# Mutations in a minibinder against a DUF3124 domain-containing protein

The target is a DUF3124 domain-containing protein from Cyanophyceae.

Target sequence: MPSLRPIWLCGLLLTTSVGFLSLDGSPAIARRREAPKVVRVTDVQLQSENIAGVWYHRLTGRVRNETATPARNVQIYYEIYDPTSQRLLEAGSTQLRNRVINSEGEAEFLVIPNTGGHVKITLVEWLSGDREYRSFQQMQEFPQ

Starting binder sequence: KSIRVYDHEFFEFDGQIYGRFDHYLRLDDGEELPVTITVSIDADDDVSAEEIIRRGRRARRRVARRLLSR

This is the structural model for those sequences.
């Protein structure tokens, strides 16, 4: 004698079990992408000005500490290149005026290079709050 | 590969004193590349001139190493 009600109940139980397994292993929760936790340079500008017939160049930018610890002794490395030829014109580095940038904090920097062009931020170095060396090879060009 | 010319100056911006060091790095093709090192001198730092020079040399070495490894 075929029993029709057990099939309906089994289908209900199977549906419930499948639902729970999908929720427990949801890739959307496990695959949430977070940005790298680094000290990062932003808002980089290189401006040129003629004062009394002499050209001066000002390279400015901002630094954000995206890490959960204080960043000490931040140092930034950059390159200036000719955007047309891609020739490297100048390299350099600067240490931030701020000895410490707290978590989620920001600071500004200024350098006076010998040349104008497009800027590439190549490396950022700092000491983590427990005096641990950290670095980020940003390798980002400005303007983008 | 060598760094040939060393020159420096100090300047003030926004109430802060900076040391700016100009060097030249000879590349493999014989060209000389300007290398500019800027060291910030915090007014609250008890930093000697010797330490400022050491910071500049260290940064210069790092820049040169990165360029020469290409």
């Amino acid at each position: 004698m075929p029993s029709l009600r057990p099939i309906w109940l089994c289908g209900l139980l199977l549906t419930t079990s499948v639902g729970f397994l999908s929720l427990d292993g949801s890739p959307a929760i496990a695959r949430r992408r977070e940005a790298p936790k680094v000290v990062r340079v932003t808002d980089v500008q290189l401006q040129s000005e003629n004062i009394a017939g002499v050209w001066y160049h000002r390279l400015t930018g901002r630094v954000r500490n995206e890490t959960a610890t204080p960043a000490r002794n931040v140092q930034i490395y950059y390159e200036i290149y000719d955007p047309t030829s891609q020739r490297l014109l100048e390299a350099g580095s600067t240490q931030l005026r701020n000895r410490v940038i707290n978590s989620e904090g920001e600071a500004e920097f200024l350098v006076i290079p010998n040349t104008g062009g497009h800027v590439k931020i190549t490396l950022v170095e700092w000491l983590s709050g427990d005096r641990e060396y950290r670095s980020f090879q940003q390798m980002q060009e400005f303007p983008q | 590969k060598s760094i040939r010319v060393y020159d420096h100056e100090f300047f003030e911006f926004d109430g802060q004193i900076y040391g700016r060091f100009d060097h030249y790095l000879r590349l493999d093709d014989g060209e000389e590349l300007p290398v500019t090192i800027t060291v910030s001198i915090d007014a609250d730092d008890d930093v000697s001139a010797e330490e400022i020079i050491r910071r500049g040399r260290r940064a210069r070495r790092r820049v040169a190493r990165r360029l020469l490894s290409r």

All structures and binding effects described here are computed predictions that have yet to be confirmed by experiment.

## Candidate 1: I3L, D22F, V35I and S40K

Four mutations enter the binder's strands together. I3 in strand 1 has no lasting target contact, and D22 in strand 2 hydrogen-bonds to target N114. In strand 3, V35 grazes target A91 and S40 rests against target R97.

Predicted affinity rises sharply, and this candidate becomes the template for further mutation. L3 and F22 make no persistent contact, I35 still only grazes A91, and K40 lies near the like-charged target R99. Binder P34, I37 and T38 gain packing against target E90, S93 and V111, respectively, while binder D45 loses its salt bridge to R99. Closer seating of strand 3 may explain the gain, but no single mutation can be credited.

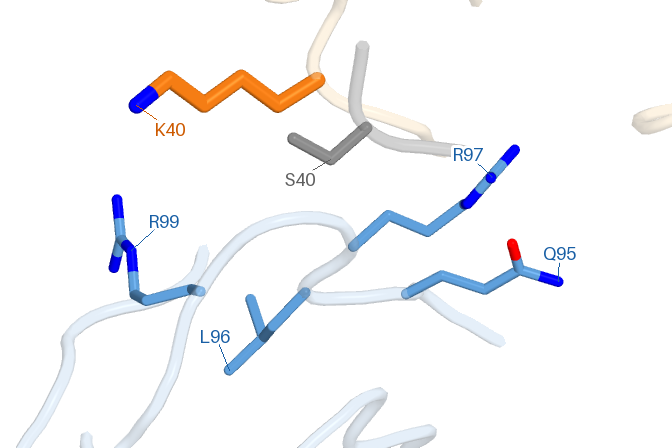
S40K with target Q95, L96, R97 and R99, showing the old side chain in gray, the new one in orange and target residues in blue. Dashes in these pictures mark polar contacts in a single prediction; the text follows the consensus of the predictions, so the two can differ.

## Candidate 2: L67M

L67, in the binder's helix, sits against target A91. With methionine here, the design is predicted to bind much better and replaces the template.

M67 keeps the A91 contact, while binder F22 now meets target N114 and binder V39 meets target Q95. Methionine is hydrophobic like leucine but unbranched and more flexible, which may let the helix settle more comfortably on the target's strands.

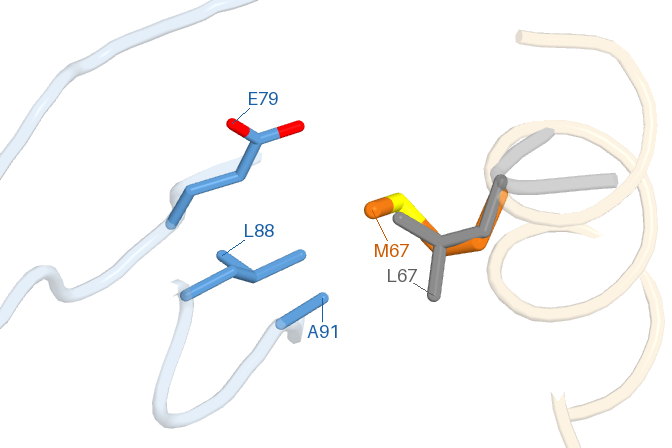
L67M with target E79, L88 and A91.

## Candidate 3: V47E

V47 lies in the binder loop leading to the helix and has no regular contact with the target. Predicted affinity rises with glutamate, and V47E is carried forward.

E47 also stays clear of the target, but the pose shifts. Binder D14 gains a salt bridge and a backbone hydrogen bond to target R97. Binder F13 leaves target R58 and L110 for I112, which binder F11 gives up. The benefit appears indirect, perhaps through a changed loop conformation.

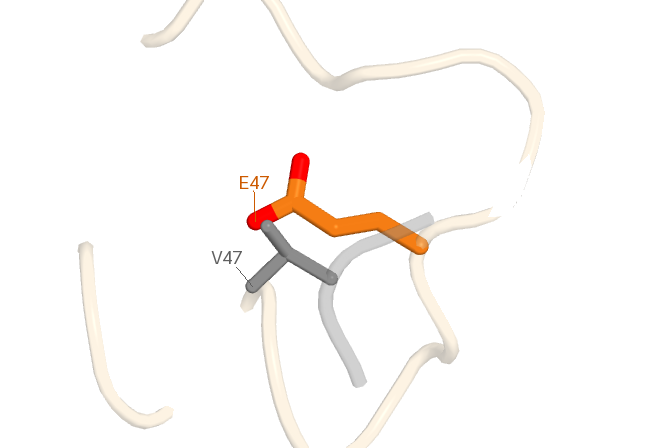
V47E, with the old binder overlaid on the new pose and no target residue near enough to draw.

## Candidate 4: H23G

H23 belongs to binder strand 2 and does not engage the target. Its replacement by glycine is predicted to bind far worse, so the template stands.

G23 makes no contact either, yet the binder adopts a different pose. Glycine is a poor strand former, and it may loosen the sheet that supports the binding residues.

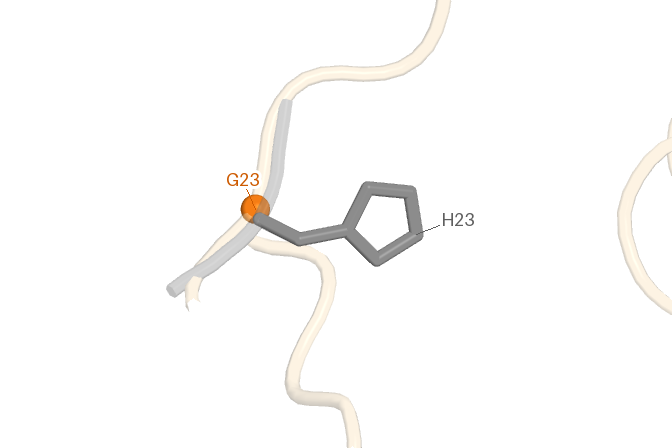
H23G, with the old binder overlaid on the new pose and no target residue within drawing range.

## Candidate 5: S48T

Binder S48, another loop residue without a stable target contact, becomes threonine. Predicted affinity falls, and serine is retained.

T48 remains out of contact, but the pose moves and reverses changes seen with V47E. Binder D14 loses both links to target R97, binder F13 returns to target R58 and L110, and binder F11 returns to target I112. The added branch may disturb the approach to the helix.

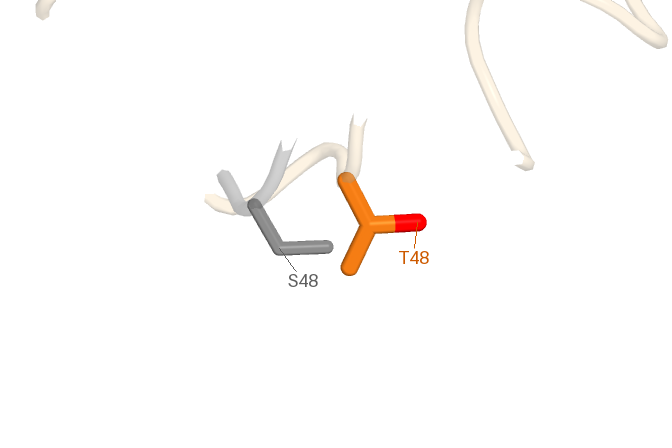
S48T, with the old binder overlaid on the new pose and no target residue close enough to show.

## Candidate 6: L33D

In the template, L33 of binder strand 3 leans on target R87. Aspartate leaves predicted affinity essentially unchanged and is not adopted.

D33 also lies against R87, without forming a salt bridge. In a shifted pose, binder Q16 gains a hydrogen bond to target R97 and binder D42 loses a backbone hydrogen bond to target R99. This contact does not seem to require a hydrophobic side chain.

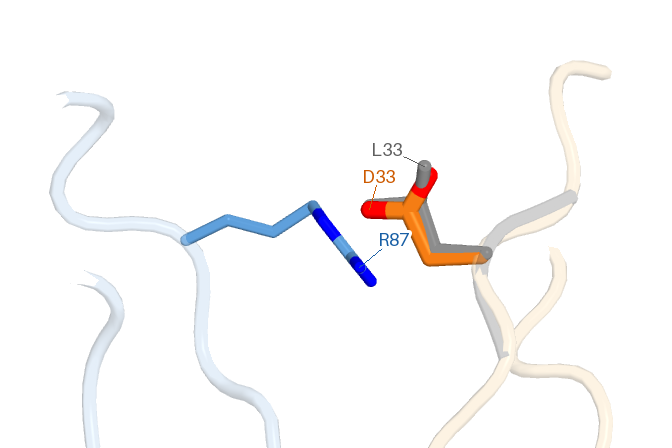
L33D with target R87, the old binder overlaid on the new pose.

## Candidate 7: K40N

By this stage, binder K40 in strand 3 pairs its backbone with target S93 and Q95. It also lies along target T94 and hydrogen-bonds to that residue and to the backbone of target L110. The asparagine variant is predicted to bind worse and is set aside.

The pose shifts, and N40 forms hydrogen bonds with target Q95, L96 and R97, losing S93, T94 and L110. Binder D42 loses its hold on Q95 and its salt bridge to target R99. Lysine's length probably lets it reach across to L110 while keeping the strands aligned.

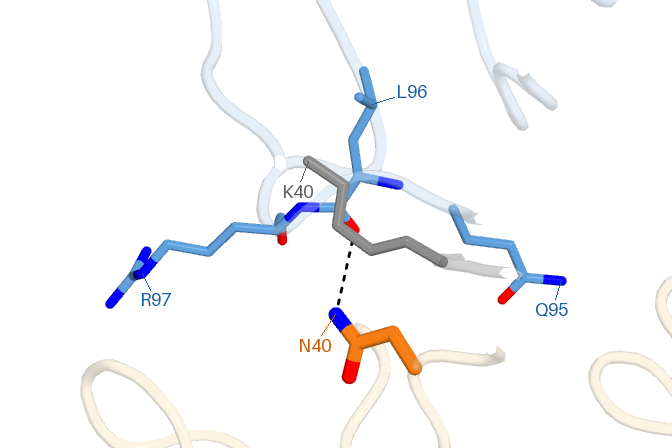
K40N with target Q95, L96 and R97, the old binder overlaid on the new pose.

## Candidate 8: E31D

E31 of binder strand 3 forms a salt bridge with target R87 in the starting design but has no lasting contact in the template. Shortening it to aspartate makes little difference to predicted affinity, and the template is kept.

D31 is likewise unengaged, consistent with a position now peripheral to the interface. A hydrogen bond appears between binder Q16 and target R97 without evident benefit.

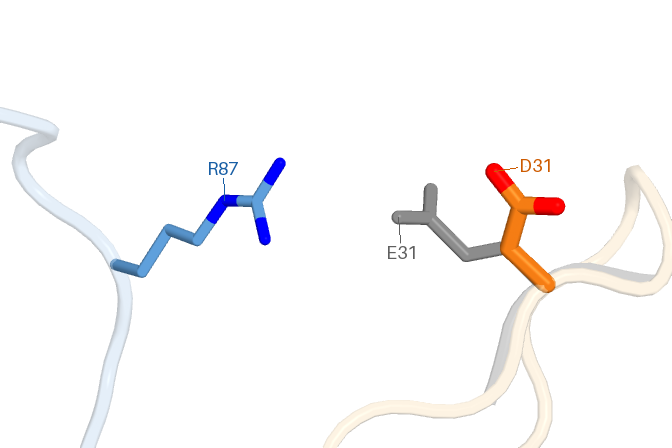
E31D with target R87.

## Candidate 9: Q16F

Q16, in binder strand 2, rests against target R97. The phenylalanine variant is predicted to bind about as well as the template, which remains in place.

The ring covers target L96 as well as R97, and binder R20 gains contact with target P113. However, binder D42 and R55 lose contacts with target Q95, and D42 loses a backbone hydrogen bond to target R99. These gains and losses may cancel.

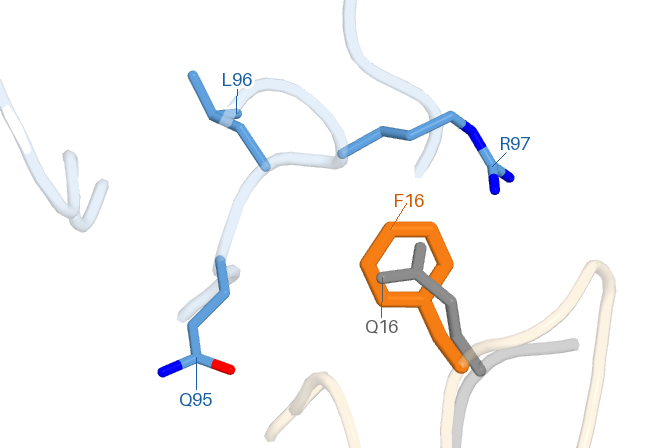
Q16F with target Q95, L96 and R97, the old binder overlaid on the new pose.

## Candidate 10: G15W

Binder G15, in the loop between strands 1 and 2, makes no sustained target contact. Predicted affinity holds level with tryptophan, which is not taken forward.

W15 finds no stable partner, so its large ring probably adds little buried surface. Binder T36 gains a hydrogen bond to target N114, while binder D42 loses its backbone bond to target R99.

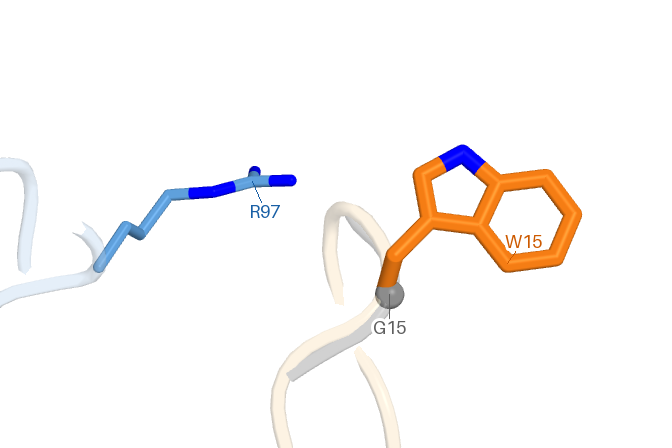
G15W with target R97.

## Candidate 11: R60F

R60 sits in the binder helix without engaging the target. Substituting phenylalanine lowers predicted affinity, and arginine stays.

F60 gains no target contact, and the pose shifts as it does with S48T: binder D14 releases target R97, and binder F11 replaces F13 on target I112. Losing a charged, helix-favoring residue may alter the helix, although the contacts do not reveal how.

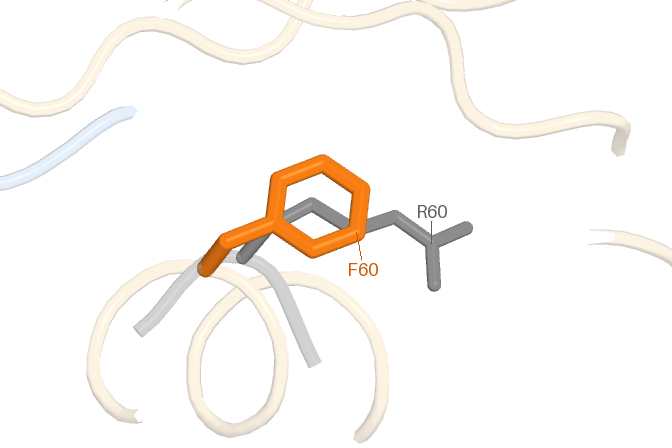
R60F, with no target residue near enough to draw.

## Candidate 12: I41A

I41, in binder strand 3, only brushes target Q95. The alanine variant is predicted to bind worse and is dropped.

A41 loses that light contact, and the same rearrangement of binder F11, F13 and D14 recurs. Isoleucine favors strands and offers more hydrophobic bulk, so its main role may be to support the binder's own fold.

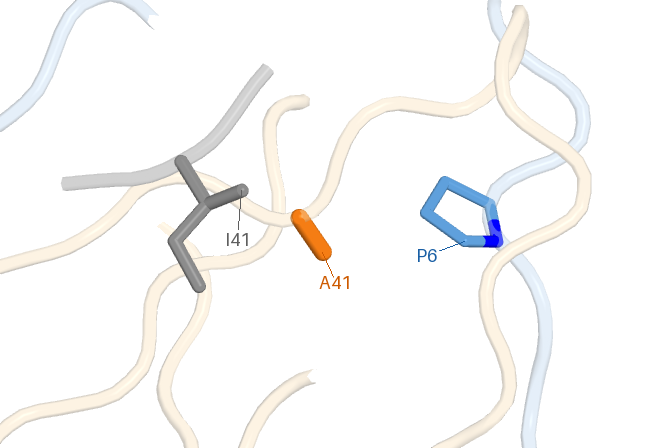
I41A with target P6, the old binder overlaid on the new pose.

## Candidate 13: R20E, E31Q, R62E and V63K

Binder R20 in strand 2 hydrogen-bonds to the backbone of target I112 and lies against target N114, while binder E31 is unengaged. In the binder helix, R62 grazes target Y77, and V63 nestles against target Y77, A91 and G92. With all four mutated, predicted affinity falls steeply, and the template is unchanged.

The binder takes a different pose in which none of the new residues holds a target contact. E20 cannot donate arginine's side-chain hydrogen bond, and K63 brings charge to a largely nonpolar patch. Either could contribute, but their effects are not separated.

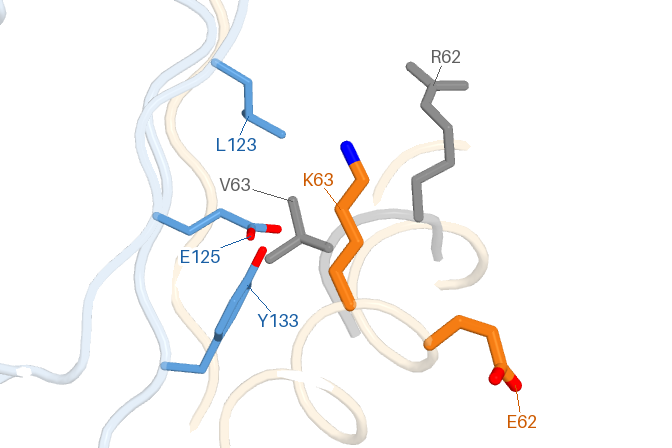
V63K and R62E with target L123, E125 and Y133, the old binder overlaid on the new pose.

## Candidate 14: Q16H, L33Y, T38V and V39H

Binder Q16 and L33 rest on target R97 and R87, respectively. In binder strand 3, T38 hydrogen-bonds to target E90 and pairs its backbone with target A91 and S93, while V39 lightly touches S93. The combination is predicted to bind much worse and is not retained.

H16 and H39 hydrogen-bond to R97 and S93, respectively, and Y33 stays on R87. V38 preserves the backbone pairing but lacks the hydroxyl needed to bond to E90. Binder R20 also loses its hydrogen bond to target I112. Since positions 16 and 33 tolerate other substitutions, T38V and V39H are the likelier causes, though neither is tested alone.

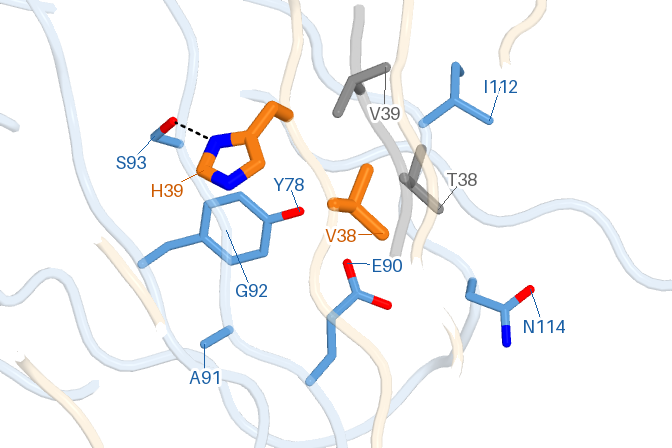
T38V and V39H with target Y78, E90, A91, G92, S93, I112 and N114.

## Candidate 15: F13I

F13, in binder strand 1, lies against target I112. Isoleucine produces no appreciable change in predicted affinity, and phenylalanine is kept.

I13 maintains the same contact, suggesting that this site accepts a hydrophobic side chain with or without a ring.

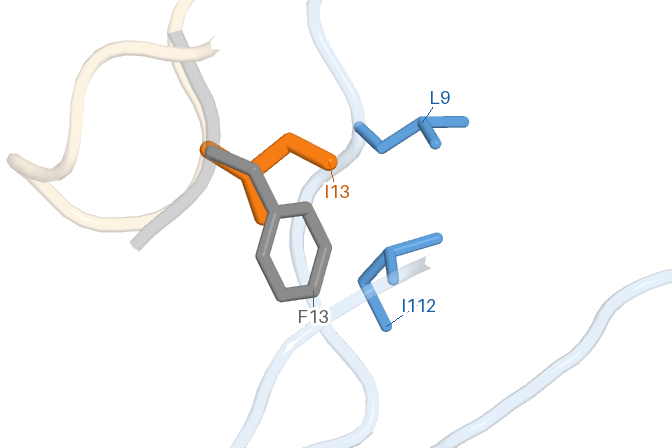
F13I with target L9 and I112, the old binder overlaid on the new pose.

## Candidate 16: I35P

I35, in binder strand 3, contacts target L88. With proline, the design is predicted to bind worse, and the template is retained.

P35 touches both L88 and target L89, and binder Q16 and R70 gain hydrogen bonds to target R97 and Y81, respectively. However, binder T36 loses its packing against target E90, and binder R66 loses its salt bridge to target E125. Proline lacks an amide hydrogen and restricts the backbone, so it probably distorts the pairing strand.

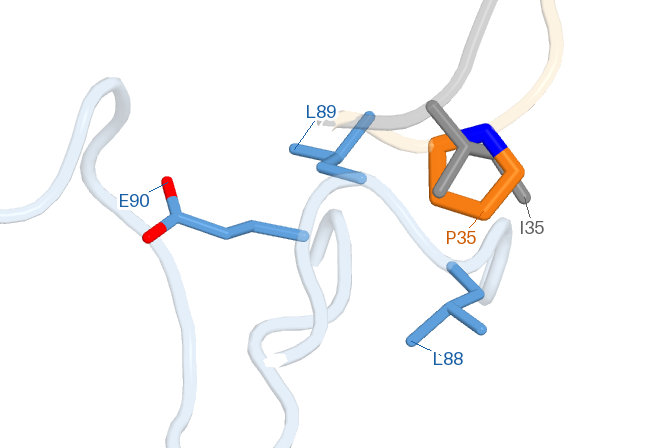
I35P with target L88, L89 and E90.

## Final design

Candidate 3 is the best overall, carrying I3L, D22F, V35I, S40K, V47E and L67M. It is predicted to bind far better than the starting design, and its interface is modelled with confidence.

Final binder sequence: KSLRVYDHEFFEFDGQIYGRFFHYLRLDDGEELPITITVKIDADDDESAEEIIRRGRRARRRVARRMLSR

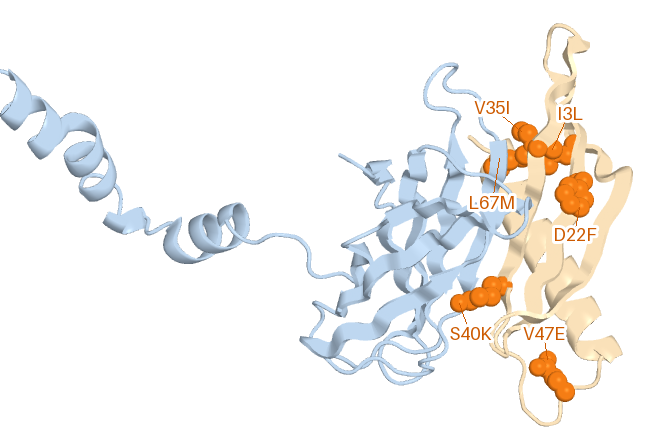
The final complex, with the target in pale blue, the binder in pale orange and side chains that differ from the start as orange spheres.

## What the predictions favor

The predictions favor a binder that extends the target's sheet, with binder T36, T38 and K40 pairing along target L89 to Q95. Position 38 appears to suit a hydroxyl for target E90, and position 40 a long hydrogen-bond donor that reaches target L110.

Hydrophobic binder residues flank this pairing. I35 and M67 meet target L88, V63 covers target Y77, A91 and G92, and F13 and Y18 contact target I112. Methionine is preferred to leucine at 67, while isoleucine serves as well as phenylalanine at 13.

Complementary charges surround these contacts: binder D14 faces target R97, binder D42 and D44 face target R99, and binder R66 and R70 face target E125 and E79, respectively. Binder R20 supplies a hydrogen bond to the backbone of I112.

Binder positions 15, 16, 31 and 33 tolerate the single substitutions tried, without predicted gain. The models disfavor glycine at 23, proline at 35, asparagine at 40 and alanine at 41. Residues away from the interface also matter: glutamate at 47, serine at 48 and arginine at 60 are each preferred to the alternative examined, possibly because they help maintain the pose.